Our target is YhbY from Desulfobacterales, an RNA-binding protein involved in ribosome assembly. The site we are looking at combines the exposed edge of a beta sheet with a neighbouring helix rich in positively charged side chains.

Here is the target: MEKLKGFEKKYLRGLAHGRKPLVLIGQKGVTPALFKAIDAALDTHELIKIKFNDFKEKDQKAAACDDIETQTGAVLVGTIGHMAIFYRPQADPDRRKIIIPGRPAKKNLSNI

And here is the starting design, a 69-residue minibinder: GNEDTANFSDEEYDRGLEVVKKFVSKEMVKRKSEPELFFIIYAILRKLYPKEKDVDDLAYFVLNELKEQ

Folding the sequences together gives this model.
């Protein structure tokens, strides 16, 4: 998938605002079990919010977000207080649930 | 790039929430529609952060937290 542009990140944040955080990250940070939970949540929803509990240092949250991007391939689209928003579309375009305006999608391809 | 990623610190969020709670009661949250609440919250947060980008994203996060309390 092509790199997300700023207006695409803004669009995704808009879609995320009505969603509840699906993953809570506590004192132990992002454990292997939490990476598996994040991966599963992204497979199901493509766009998720993660809540960071007890992260007192700005750099710790930023490092955790970098680790999540690296380990799951998700893209960070916003950090707002204790929340972070991650996006990972299905690898198969035909299975994608979220359609980013201006990008090819199964519906658009099928109309031909 | 990463520059287009919205970034409000814990301190910015907590201060924004604190200020909004001074003007938006739990009773208002129950009685007003979401568009009305968003407008009020956005106006407060825009005054608090007049130059920040993505104050609308911040306003939605604050709105969601108020509705959960």

Every structure and binding effect we will discuss comes from prediction rather than measurement. Each variant makes one or more swaps in the best design so far, which we call the parent.

## Histidine in place of Tyr60

We begin on the binder's fourth helix, where Tyr60 rests against the target's His17. With histidine here, predicted affinity falls. The new ring still meets His17, but the binder's distant Asp4 and Thr5 lose contacts, so the smaller side chain may change how this parent sits.

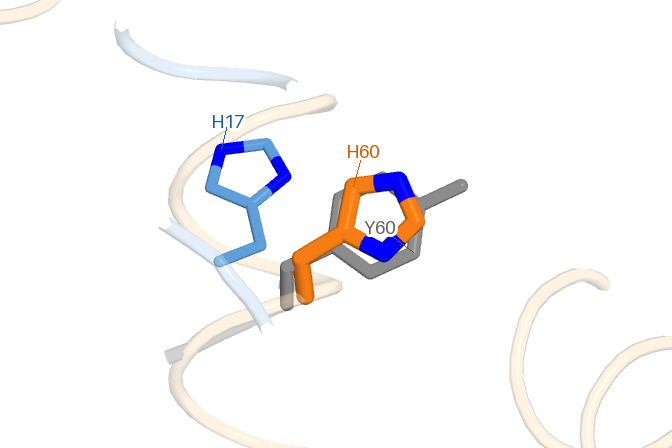
Histidine in place of Tyr60 beside His17, with the old side chain gray, the new one orange and the target blue. Throughout, dashed lines are the polar contacts of just the one model drawn; a bond that most other predictions lack is treated as absent in the text.

## Aspartate in place of Asn7

Asn7 lies on the binder strand that pairs with the target's sheet, and it hydrogen-bonds to target Thr79. Aspartate raises predicted affinity, and we carry it forward. The hydrogen bond stays, and binder Ala6 now reaches target Ile80. An extra negative charge plausibly suits this positive site, although no new salt bridge appears.

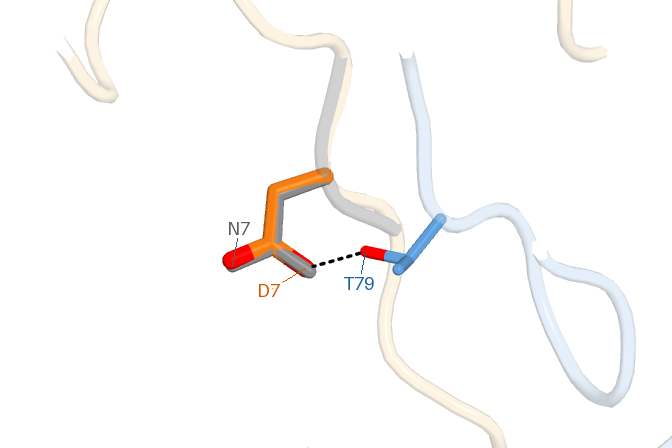
Aspartate in place of Asn7, next to target Thr79.

## Lysine in place of Asp10

In the binder's first helix, Asp10 forms a salt bridge with target Lys61, and it both touches and hydrogen-bonds to target His82. When we reverse the charge, predicted affinity falls. Lysine keeps only the packing against His82, and binder Ala6 loses Ile80. Repulsion from Lys61 is a likely contributor.

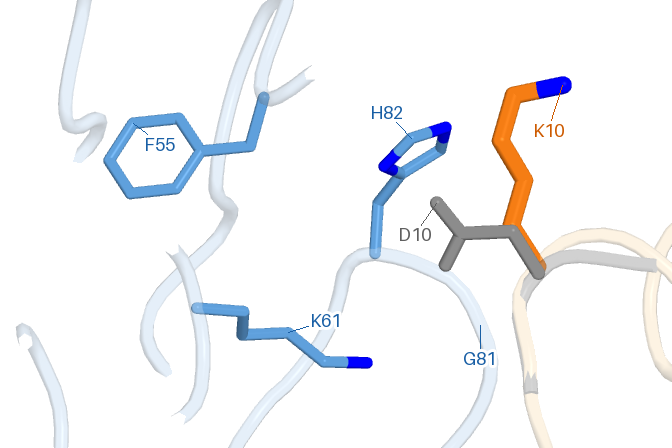
Lysine in place of Asp10, among target Phe55, Lys61, Gly81 and His82.

## Asparagine in place of Asp7, glycine in place of Asp57

Now we take two swaps together. Binder Asp7 hydrogen-bonds to target Thr79, while Asp57, on the fourth helix, makes salt bridges with target Lys10 and Arg13. Predicted affinity falls sharply, and the complex cannot be modelled reliably. The first swap undoes an earlier gain; the second removes a charge and may loosen the helix. We cannot divide the blame between them.

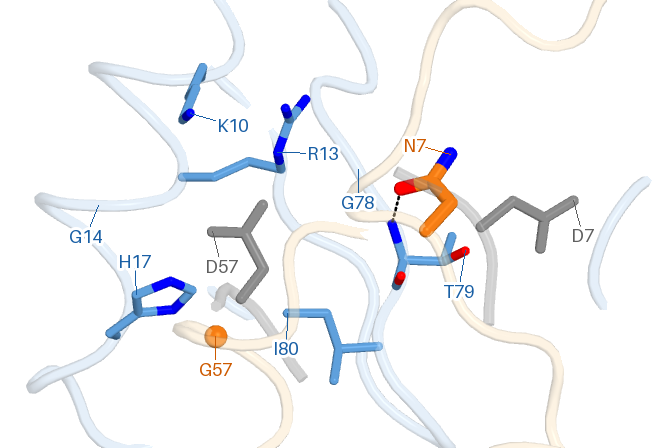
Glycine in place of Asp57 and asparagine in place of Asp7, with target residues including Lys10, Arg13 and Thr79.

## Threonine in place of Asp4

Asp4, in the binder's opening loop, lies against target Gly6 and Lys9 and has a backbone hydrogen bond to Arg13. Threonine brings a large fall in predicted affinity. There is no trustworthy arrangement to inspect, but the lost charge or threonine's branching may unsettle this loop beside the positive helix.

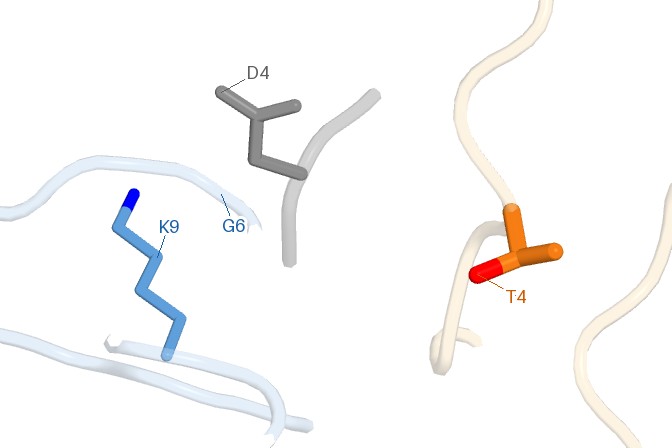
Threonine in place of Asp4, overlaid on the parent's pose near target Gly6 and Lys9.

## Serine in place of Ala6

On the binder's strand, Ala6 nestles against target Arg13 and Ile80 while its backbone pairs with Thr79. Serine adds a hydroxyl, and predicted affinity falls steeply. The backbone pairing and Arg13 contact survive, but the Ile80 contact goes. A polar group is probably costly in this partly greasy space.

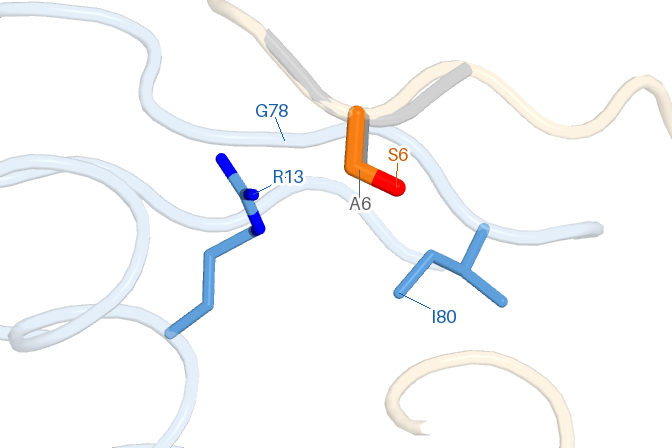
Serine in place of Ala6, with target Arg13, Gly78 and Ile80.

## Valine in place of Ala6, glutamate in place of Asp14

We stay with Ala6, against target Arg13 and Ile80, and also change binder Asp14, a first-helix residue that grazes target His82. Predicted affinity falls a long way. Both new residues keep the old contacts, but binder Thr5 loses target Gly78, and binder Phe61 loses target Lys49. Valine's bulk may push the partners apart, though neither swap is tested alone.

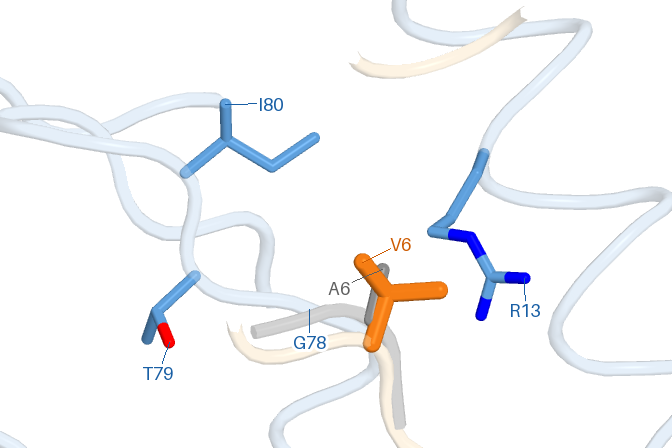
Valine in place of Ala6, with target Arg13, Gly78, Thr79 and Ile80.

## Isoleucine in place of Asp54

From the loop before the binder's fourth helix, Asp54 forms salt bridges with target Lys10 and Arg13. With isoleucine, predicted affinity falls heavily, and the binder's placement becomes uncertain. A hydrocarbon side chain cannot pair with those charges, which likely explains much of the loss.

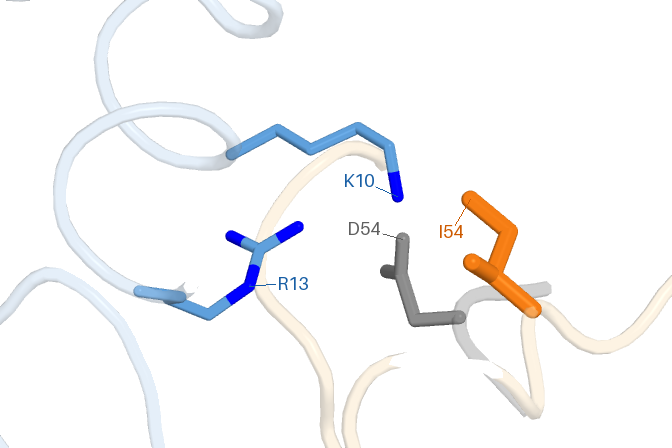
Isoleucine in place of Asp54, near target Lys10 and Arg13.

## Asparagine in place of Asp10, serine in place of Arg46

Recall that binder Asp10 engages target Lys61 and His82. Arg46, on the binder's third helix, has no lasting contact with the target. Predicted affinity rises, and both swaps enter the parent. Asn10 hydrogen-bonds to Lys61 and still leans on His82, so the salt bridge appears dispensable. Removing Arg46 may ease repulsion from the positive site, but either swap could be responsible.

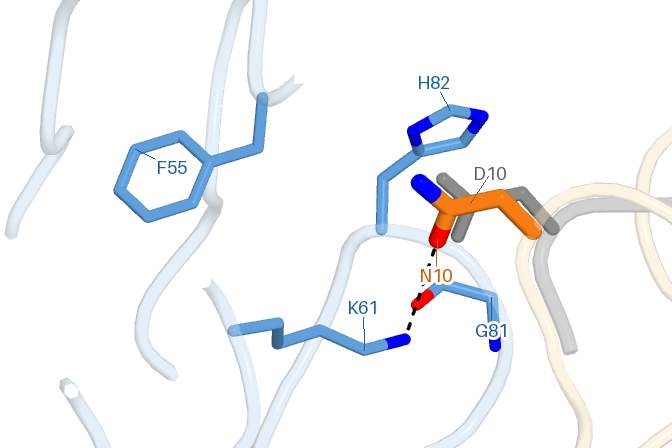
Asparagine in place of Asp10, among target Phe55, Lys61, Gly81 and His82.

## Valine in place of Asp4, methionine in place of Phe8

In this parent, Asp4 adds a salt bridge with target Lys9 to its earlier contacts. Binder Phe8 covers target Ile80 and pairs its backbone with Thr79 and Gly81. The result is a steep fall in predicted affinity. Met8 preserves those strand contacts, whereas Val4 only brushes Gly6 and Lys9. That points toward position 4, as the threonine variant does, without clearing methionine.

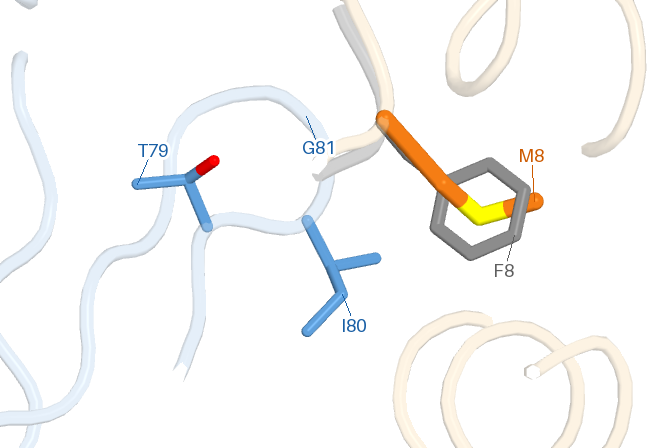
Methionine in place of Phe8, alongside target Thr79, Ile80 and Gly81.

## Tyrosine in place of Phe61

Phe61 reaches from the binder's fourth helix to target His17, Lys49, Ile80, Met83 and Ile85. Give its ring a hydroxyl, and predicted affinity falls. Tyrosine gains a hydrogen bond to Lys49 but loses Ile85. This largely nonpolar patch may not easily accommodate a longer, more polar side chain.

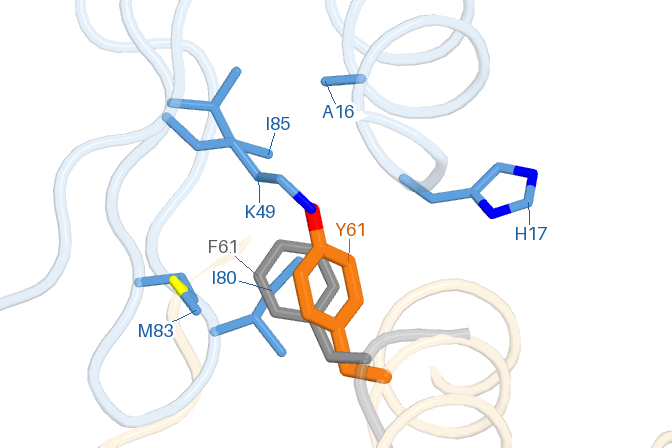
Tyrosine in place of Phe61, with target residues including Lys49, Ile80, Met83 and Ile85.

## Tryptophan in place of Tyr60

We return to binder Tyr60 and its contact with target His17. Predicted affinity rises with tryptophan, so this variant becomes the parent. The larger ring still lies on His17, and binder Tyr13 picks up target Ile80. Broader ring contact or a small shift in seating could account for the gain.

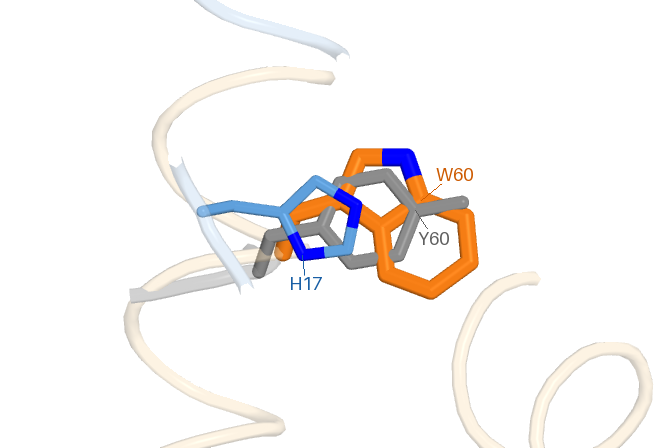
Tryptophan in place of Tyr60, against target His17.

## Aspartate in place of Asn64

A turn further along that helix, Asn64 hydrogen-bonds to both the backbone and the side chain of target His17. Aspartate leaves predicted affinity about level, and we keep asparagine. Asp64 touches His17 and forms a salt bridge with target Lys49, perhaps an even trade for the hydrogen bonds.

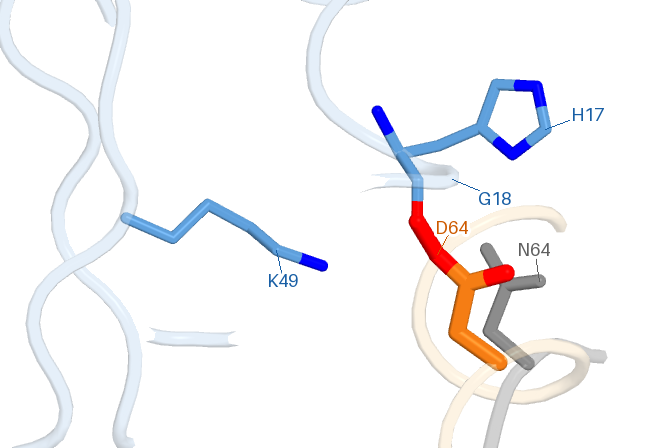
Aspartate in place of Asn64, near target His17, Gly18 and Lys49.

## Valine in place of Phe61

Binder Phe61 still spans the target patch from His17 and Lys49 to Ile80, Met83 and Ile85. With valine, predicted affinity rises, and we have a new parent. Valine touches only Ile80, but binder Asp57 now meets and hydrogen-bonds to His17, and binder Leu58 reaches Ile80. Removing the ring seemingly lets its neighbours settle closer.

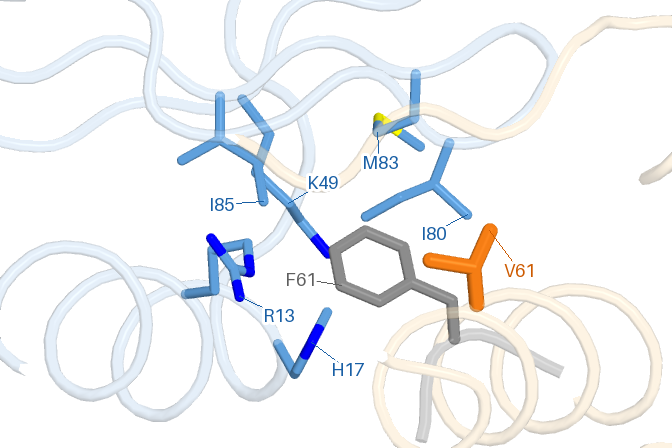
Valine in place of Phe61, with target Arg13, His17, Lys49, Ile80, Met83 and Ile85.

## Glutamate in place of Asp7

Back on the binder's strand, Asp7 holds its hydrogen bond to target Thr79. Predicted affinity hardly moves with glutamate, so aspartate stays. The longer side chain only skims Thr79, while binder Thr5 gains contact with target Gly78. Together with the earlier gain over asparagine, this suggests that charge matters more here than the hydrogen bond.

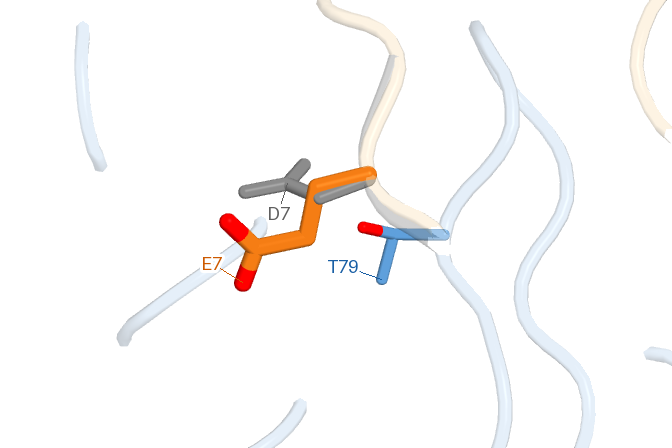
Glutamate in place of Asp7, next to target Thr79.

## Threonine in place of Ser9

Ser9 links the binder's strand to its first helix, just grazing target Lys61 and Gly81. With threonine, predicted affinity is essentially unchanged, and the parent stands. Thr9 makes similarly faint contacts with target Lys58 and Gly81, so the added methyl probably has little to act on.

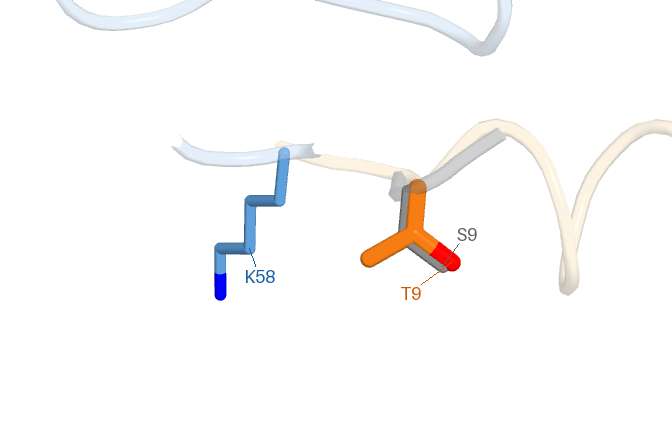
Threonine in place of Ser9, near target Lys58.

## Serine in place of Asp54

Binder Asp54 is still paired with target Lys10 and Arg13. Put serine there, and predicted affinity falls. It scarcely reaches either partner, and binder Thr5 loses target Leu76. Since a small polar residue and a bulky nonpolar one both do worse, the negative charge looks like the useful feature.

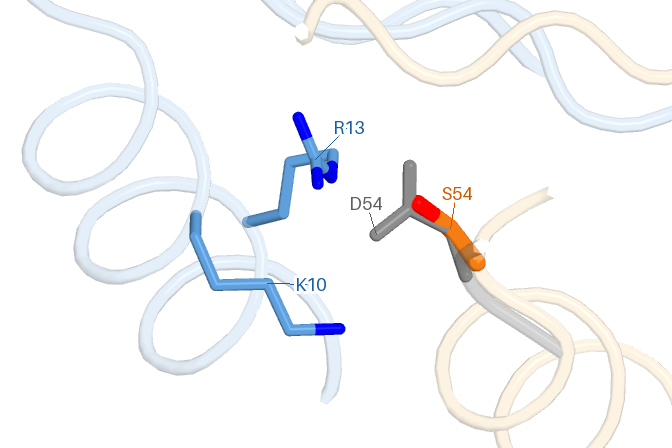
Serine in place of Asp54, near target Lys10 and Arg13.

## Histidine in place of Trp60

Binder Trp60 rests on target His17. With histidine, predicted affinity holds roughly steady, and we retain tryptophan. The smaller ring keeps the contact. Remember that histidine did worse than tyrosine in the starting design. The local contacts do not explain the difference, but ring size may matter less after the intervening swaps, which include neighbouring Val61.

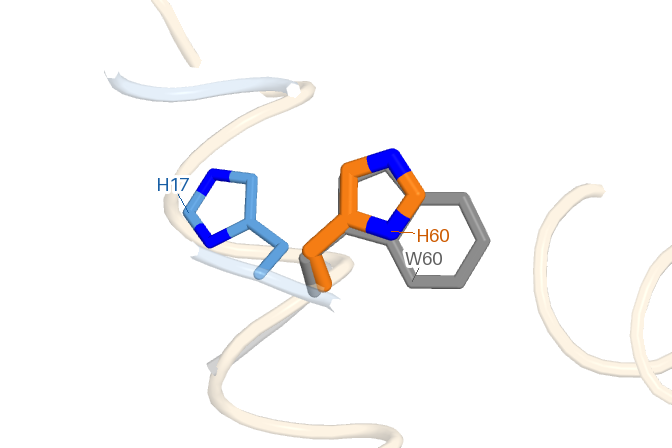
Histidine in place of Trp60, against target His17.

## What this target wants

Our best design is the variant that introduced Val61, which also carries Asp7, Asn10, Ser46 and Trp60. Its predicted affinity is far above that of the start, and its interface is modelled with confidence.

Here is its sequence: GNEDTADFSNEEYDRGLEVVKKFVSKEMVKRKSEPELFFIIYAILSKLYPKEKDVDDLAWVVLNELKEQ

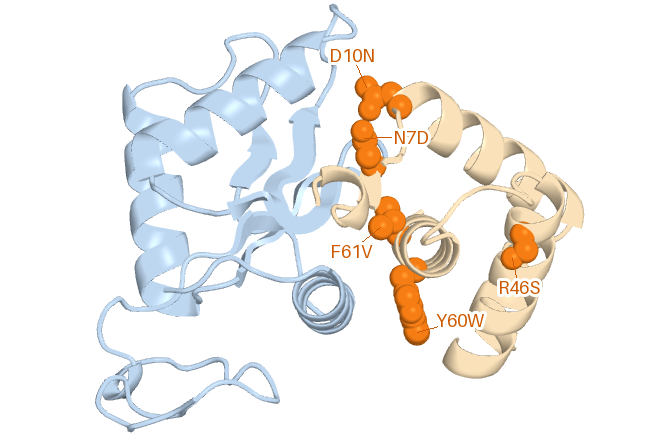
The whole final complex, with the target pale blue, the binder pale orange and side chains that differ from the start as orange spheres.

So what do the predictions favor? First, they favor a binder strand whose backbone, at positions 6 and 8, pairs with target Thr79 and Gly81. Position 6 does best as small, nonpolar alanine, position 7 prefers an acidic side chain, and Phe8 supplies hydrophobic contact with target Ile80.

Second, they favor negative charge facing the target's positive helix. Binder Asp54, Asp56 and Asp57 gather around target Lys10 and Arg13, with Asp4 near Lys9. Single swaps support keeping Asp4 and Asp54; Asp57 changes only in a pair, and Asp56 is untested. At binder position 10, asparagine or aspartate can partner target Lys61.

Finally, they favor a well-seated fourth helix, with compact valine at position 61 against target Ile80 and a ring at position 60 against target His17, where the benefit of a large ring seems to depend on the parent. They argue against hydroxyl-bearing serine at 6 or tyrosine at 61, against lysine at 10, and against stripping the aspartates that face the positive helix.